The target is a YdaS family helix-turn-helix protein from Laribacter hongkongensis.

Target sequence: MTLAEYFKKHRGRRVPMAKAMGIDPVYLSQMSCGSKPVPVHRALQIADLTQGEVSVSELRSDLSWLEVKVDFAQAAGHTPRRSLPVAD

Starting minibinder sequence: SFEAPVELFRLLLRTVPLNMREAGDMIEVFLELIKEIKRMKAEAKDKEEVRRRFRGKARYFSRRVEKITGFSKSEASRLIYRLFEGIVNELFQ

All structures and binding changes described here came from computer modelling, and none was measured.

The first round changed the binder's Arg21 to Thr and Phe71 to Tyr, and the modelled interface deteriorated sharply. Arg21, in helix 2, had lain against target His41, which the shorter threonine scarcely reached. The loop residue Phe71 had packed against target Arg82, Ser83 and Leu84; tyrosine kept the serine and leucine but lost Arg82. Binder residues 16 to 18 also lost contacts with target Arg82 and Pro85, suggesting that the added hydroxyl may have disturbed the fit of this target segment. The starting design remained the current lead.

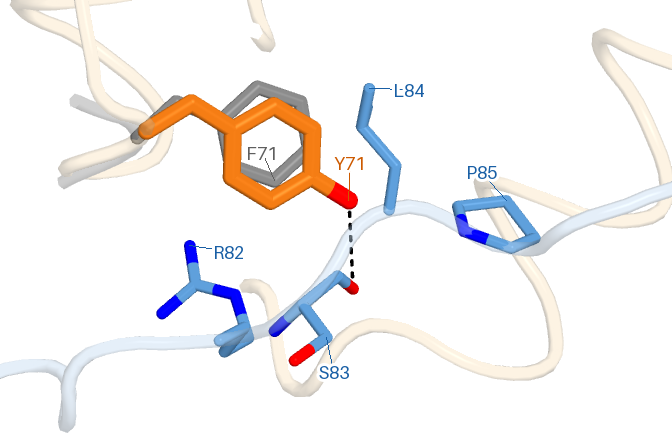
Phe71 to Tyr beside target Arg82, Ser83, Leu84 and Pro85, with the old side chain gray, the new one orange and target residues blue. Dashes in these pictures mark polar contacts in a single prediction; the text goes by what most predictions agree on, which may be fewer bonds.

Next came Phe30 to Val in helix 2 and Arg78 to Lys in helix 4, a pair predicted to weaken binding. Both new residues kept the old partners, target Trp65 and Leu84 respectively, although binder Leu18 lost its packing on target Arg82. Valine offers an indole ring less surface than phenylalanine does, but the contacts did not establish the cause. Neither substitution was kept.

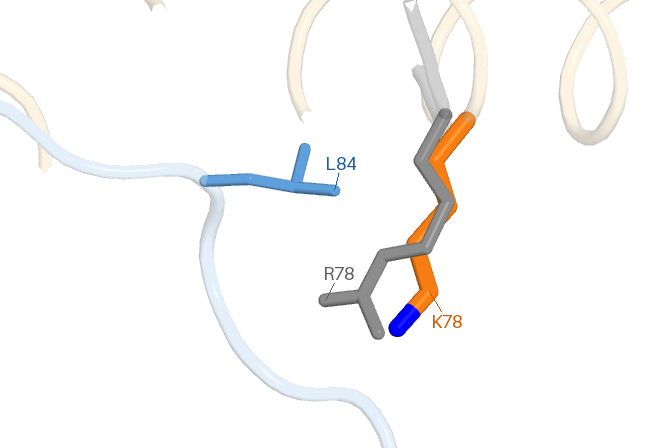
Arg78 to Lys beside target Leu84.

Round three combined Gly24 to Tyr with Thr69 to Asp. It was predicted to be very harmful, and the binder could no longer be placed with confidence. Gly24, in helix 2, had just grazed target Val40, His41 and Leu44, where a large ring probably had no room. Thr69, in helix 3, had hydrogen-bonded to target Arg82 through its backbone, so aspartate might also have unsettled that contact. The current lead was unchanged.

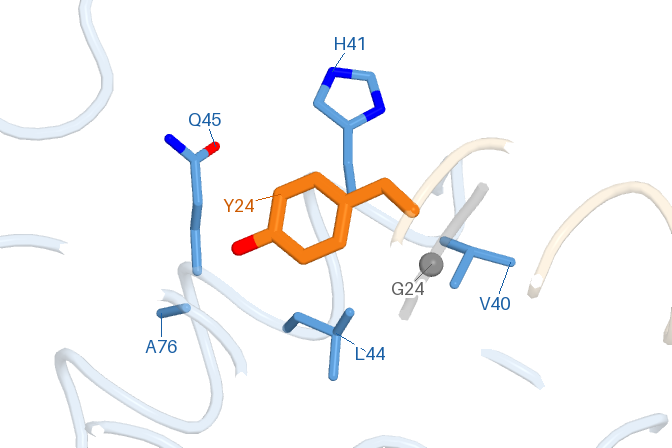
Gly24 to Tyr near target Val40, His41, Leu44 and Gln45.

Val6 to Pro and Asn19 to Thr followed, and were predicted to be harmless, though without benefit. Position 6, early in helix 1, lost its packing on target Trp65, but the binder's neighbouring Pro5 took up contact with that ring, perhaps compensating. In the loop after helix 1, Asn19 had only brushed target Phe72, and threonine lay just as lightly against Phe72, Ala73 and Arg82. The pair was not carried forward.

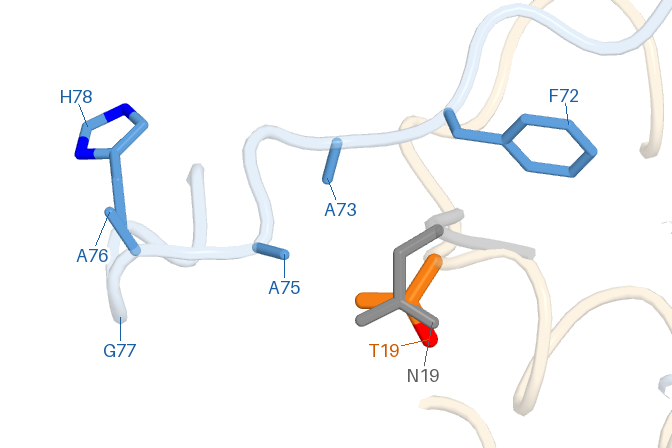
Asn19 to Thr near target Phe72, Ala73 and Ala75.

With Arg10 to Gln and Pro17 to Gly in round five, the modelled interface improved. Arg10, in helix 1, had hydrogen-bonded to the backbone of target Trp65, whereas glutamine packed against target Glu67. Gly17 preserved the backbone hydrogen bond that proline had made from the loop to target Arg82. The shorter, neutral glutamine may have suited the target's loop better, or glycine may have let the binder's loop settle more easily. The two effects could not be separated, and both substitutions entered the current lead.

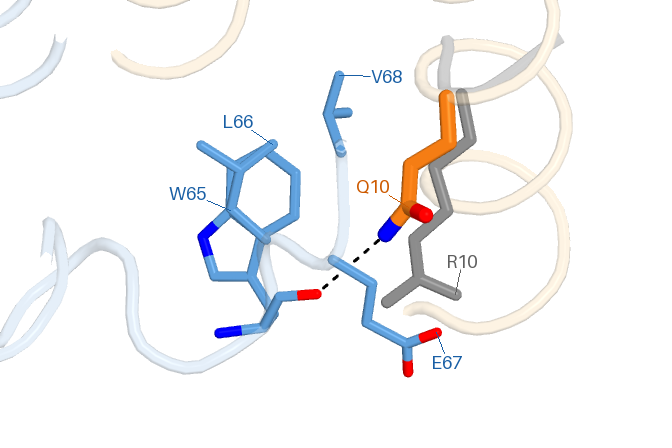
Arg10 to Gln beside target Trp65, Leu66, Glu67 and Val68.

Round six made Gln10 to Ile and Leu12 to Tyr, both in helix 1. These were predicted to weaken binding greatly, leaving no reliable arrangement of the complex. Gln10 had rested on target Glu67, and Leu12 had been at the fringe of target Leu84 and Pro85. Isoleucine put a branched hydrocarbon where a polar group had faced the target, while tyrosine added bulk that may not have fitted. Both were discarded.

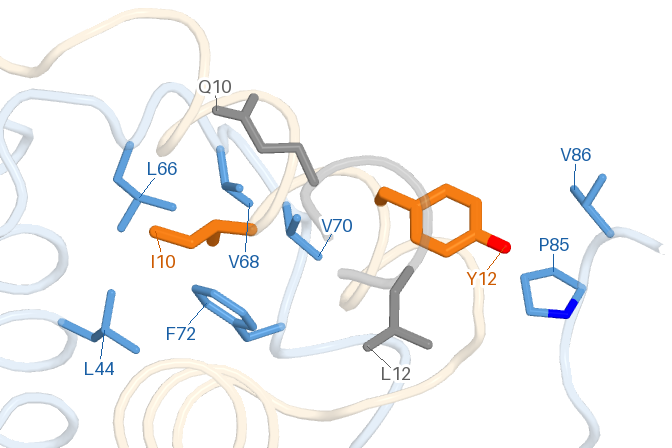
Leu12 to Tyr and Gln10 to Ile, laid onto the earlier design's pose, near target Leu66, Val68, Val70 and Pro85.

When Asn19 to Met was paired with Leu31 to His, the modelled interface deteriorated badly. Methionine gave up the faint contacts of Asn19. Leu31, in helix 2, had packed on target Leu63; histidine kept that contact and added packing and a hydrogen bond with target Asp62. Nearby, binder Phe30 and Ile34 gained contact with target Leu66 and Trp65 respectively. However, binder Val6 lost target Trp65, and binder Val16 and Gly17 lost target Arg82. The local gains seemed to come at the expense of the wider fit, and the current lead stood.

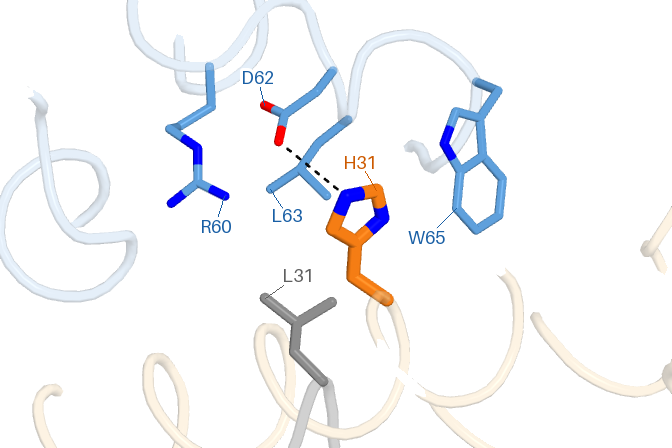
Leu31 to His beside target Arg60, Asp62, Leu63 and Trp65.

Arg21 to Gln and Glu28 to Thr, tried in round eight, were predicted to be harmful. Glutamine still packed on target His41, so the visible loss lay at position 28 in helix 2. Glu28 had packed on target Val40, hydrogen-bonded to its backbone and formed a salt bridge with target Arg60. Short, uncharged threonine retained only a glancing contact with Val40. Losing the carboxylate was the likelier cause, and the pair was dropped.

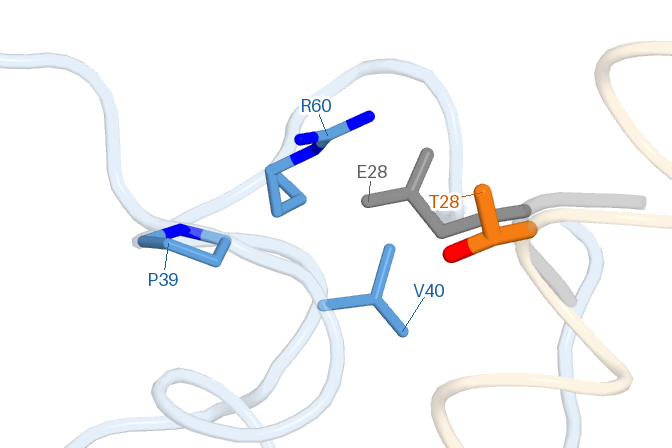
Glu28 to Thr beside target Pro39, Val40 and Arg60.

The ninth round introduced Arg14 to Met and Met20 to Leu, which were predicted to weaken binding substantially. Neither residue at position 14, in helix 1, touched the target steadily. Met20, in helix 2, had packed on target Leu44, Gln45 and Asp48. Leucine kept Leu44 and Gln45 but exchanged Asp48 for His41 and Phe72. Elsewhere, binder Leu31 gained target Trp65 and binder Val16 lost target Pro85. These rearrangements did not clearly explain so large a loss, and neither substitution was retained.

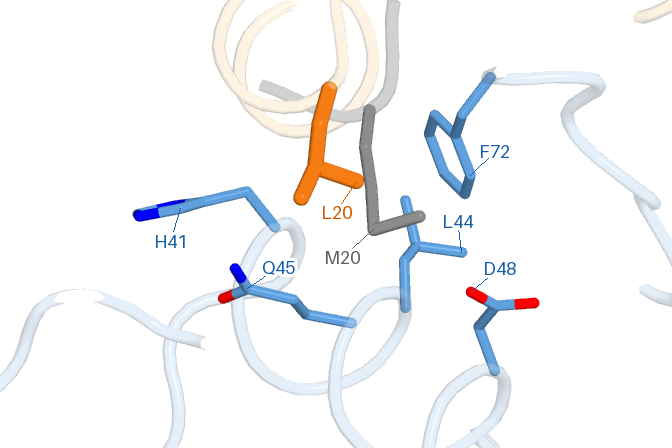
Met20 to Leu among target His41, Leu44, Gln45, Asp48 and Phe72.

Leu18 to Gln was then tested with Glu28 to Ile. The combination was predicted to be severely harmful and gave no dependable binding position. The loop residue Leu18 had made only light contact with target Phe72 and Arg82. Isoleucine at 28 could supply neither the salt bridge to target Arg60 nor the side-chain hydrogen bond to the Val40 backbone. As in round eight, this pointed to a need for the carboxylate, although the more polar residue at 18 may have contributed. The current lead stayed in place.

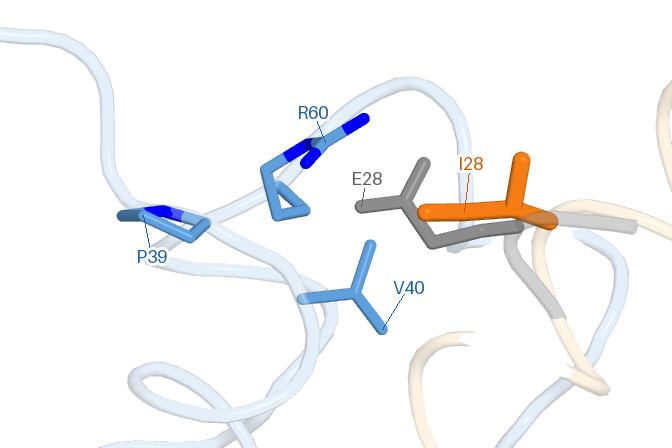
Glu28 to Ile near target Pro39, Val40 and Arg60.

Round eleven brought Glu22 to Trp and Leu31 to Asn, and the modelled interface deteriorated markedly. Glu22, in helix 2, had formed a salt bridge with target Arg82, but tryptophan found no stable partner. Asn31 stayed on target Leu63 and added hydrogen bonds to Asp62 and Trp65. The binder shifted, with its Gln10 reaching target Val70, its Val16 leaving target Arg82 and Pro85, and its Gly17 losing the hydrogen bond to Arg82. As with histidine, new polar contacts at 31 accompanied a looser hold on Arg82, here probably compounded by the missing charge at 22. The pair was set aside.

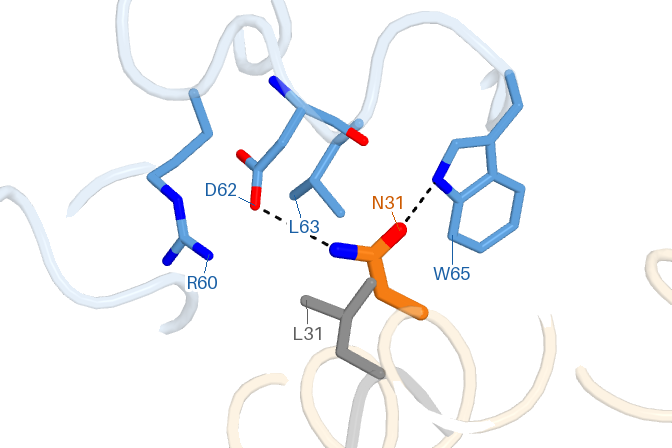
Leu31 to Asn beside target Arg60, Asp62, Leu63 and Trp65.

Val6 to Arg and Ile34 to Val, made in round twelve, were predicted to strengthen binding. Like valine, Arg6 packed on target Trp65, and its long chain and flat, positively charged tip are well suited to an aromatic face. Position 34, in helix 2, had no steady target contact before or after. Binder Gln10 gained packing on target Trp65, as did binder Glu75 on target Leu84. Arginine was the more obvious contributor, but an indirect effect of Val34 could not be excluded. This design became the current lead.

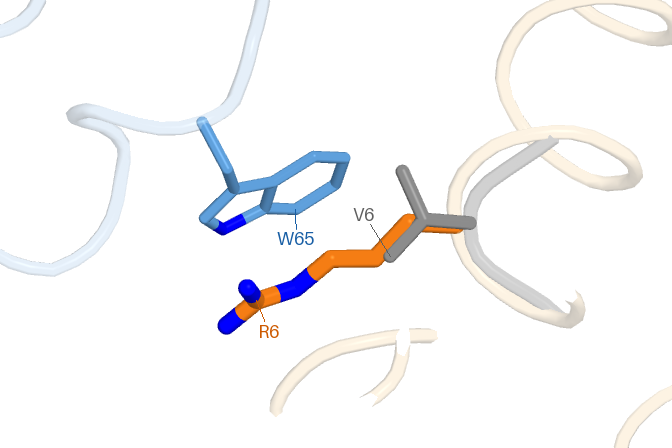
Val6 to Arg beside target Trp65.

The next round changed Phe2 to Leu and Glu75 to Asp, leaving the modelled interface about as good as before. Position 2, at the start of the chain, made no lasting target contact with either residue. In helix 4, aspartate lost the packing of Glu75 on target Ser83 but kept both the packing on Leu84 and the hydrogen bond to its backbone. A shorter acid apparently sufficed, but with nothing gained, the pair was not adopted.

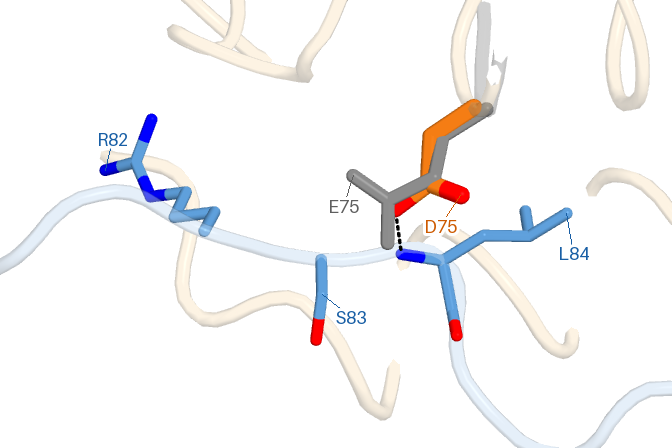
Glu75 to Asp beside target Arg82, Ser83 and Leu84.

In round fourteen, Asn19 to Met returned alongside Phe71 to Leu, and together they were predicted to be harmful. Position 19 remained peripheral, only skimming target Phe72 and its surroundings. Leu71 kept target Arg82 and Ser83 but no longer reached Leu84. Since tyrosine had lost the other end of this stretch, phenylalanine seemed best shaped to span it. Methionine at 19 had also appeared in an earlier losing pair and could have shared the blame. Neither substitution was kept.

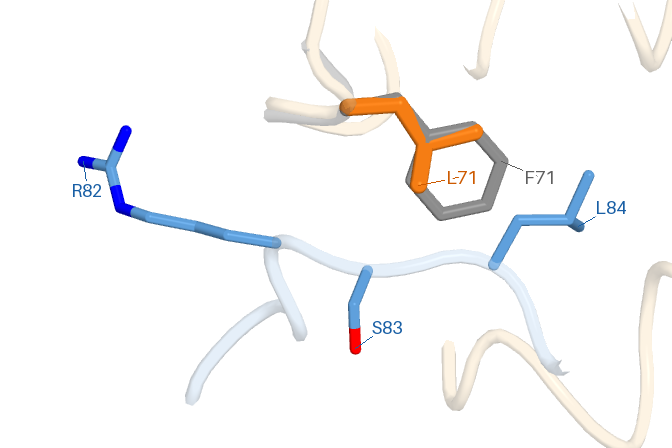
Phe71 to Leu beside target Arg82, Ser83 and Leu84.

Met20 to Ile with Lys73 to Arg was predicted to be harmless, leaving binding about the same. Isoleucine reproduced methionine's packing in the current lead, against target Leu44, Gln45, Asp48 and Phe72, while position 73 in helix 4 still had no steady target contact. Position 20 could therefore accept a branched hydrophobic residue. The loss in round nine may have reflected leucine's particular shape or the accompanying removal of Arg14. The current lead was retained.

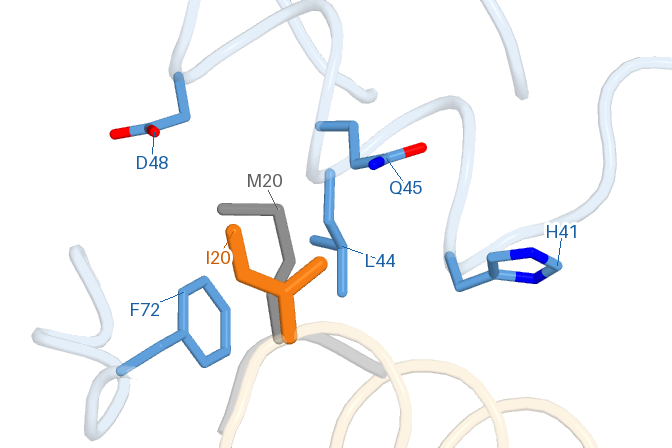
Met20 to Ile among target Leu44, Gln45, Asp48 and Phe72.

Round sixteen tested Gln10 to Leu and Arg78 to Met, which were predicted to weaken binding. In the current lead, Gln10 packed on target Trp65, Leu66 and Val68 and hydrogen-bonded to the backbone of Glu67 and Val68. Leucine, lacking the amide, kept only Trp65. Methionine turned the marginal contact of Arg78 with target Leu84 into firmer packing, yet the pair still lost ground. Together with the isoleucine result, this suggested that position 10 needed a polar tip. Both substitutions were rejected.

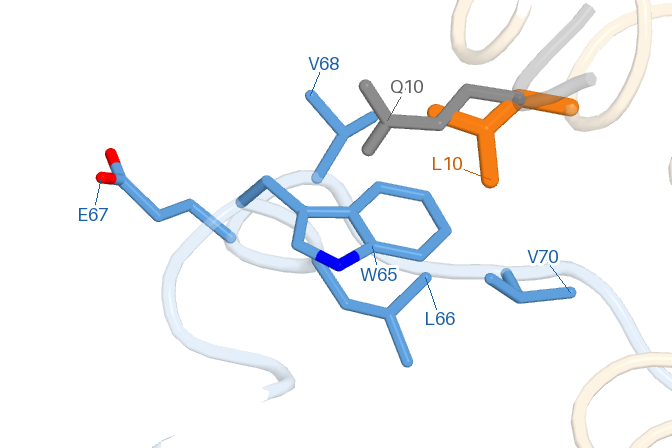
Gln10 to Leu beside target Trp65, Leu66, Glu67 and Val68.

The best design was the one from round twelve, carrying Val6 to Arg, Arg10 to Gln, Pro17 to Gly and Ile34 to Val. It was predicted to bind far more strongly than the starting design, with a confidently modelled interface.

Final sequence: SFEAPRELFQLLLRTVGLNMREAGDMIEVFLELVKEIKRMKAEAKDKEEVRRRFRGKARYFSRRVEKITGFSKSEASRLIYRLFEGIVNELFQ

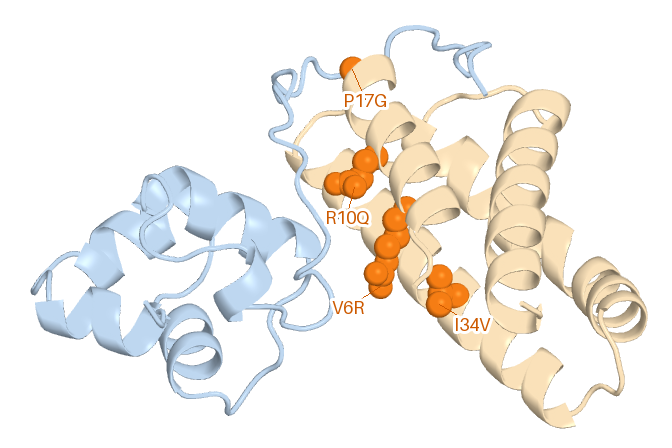
The whole final complex, with the target pale blue, the binder pale orange and side chains that differ from the start as orange spheres.

Because substitutions came in pairs, preferences at single positions remained inferences. Along the target loop from Leu63 to Val68, the predictions favored binder Arg6 and Phe30 against Trp65, a hydrophobic Leu31 against Leu63, and Gln10 with its amide bonding to the exposed backbone.

At the target helix bearing Val40 to Asp48, they favored methionine or isoleucine at binder position 20, a long Arg21 against His41, and a tiny Gly24. Binder Ala23 and Ile27 supplied further packing, while Glu28 bridged the target's Val40 backbone and Arg60.

Around target Arg82 to Pro85, they favored binder Glu22 for the salt bridge, backbone hydrogen bonds from Gly17 and Thr69, packing from Val16, Phe71 and Leu79, and either acidic residue at 75. They disfavored designs with bulky rings at binder positions 12 or 24, hydrocarbon side chains at 10, or no acid at 22 or 28, as well as polar residues at 31, whose new hydrogen bonds came with a looser hold on target Arg82.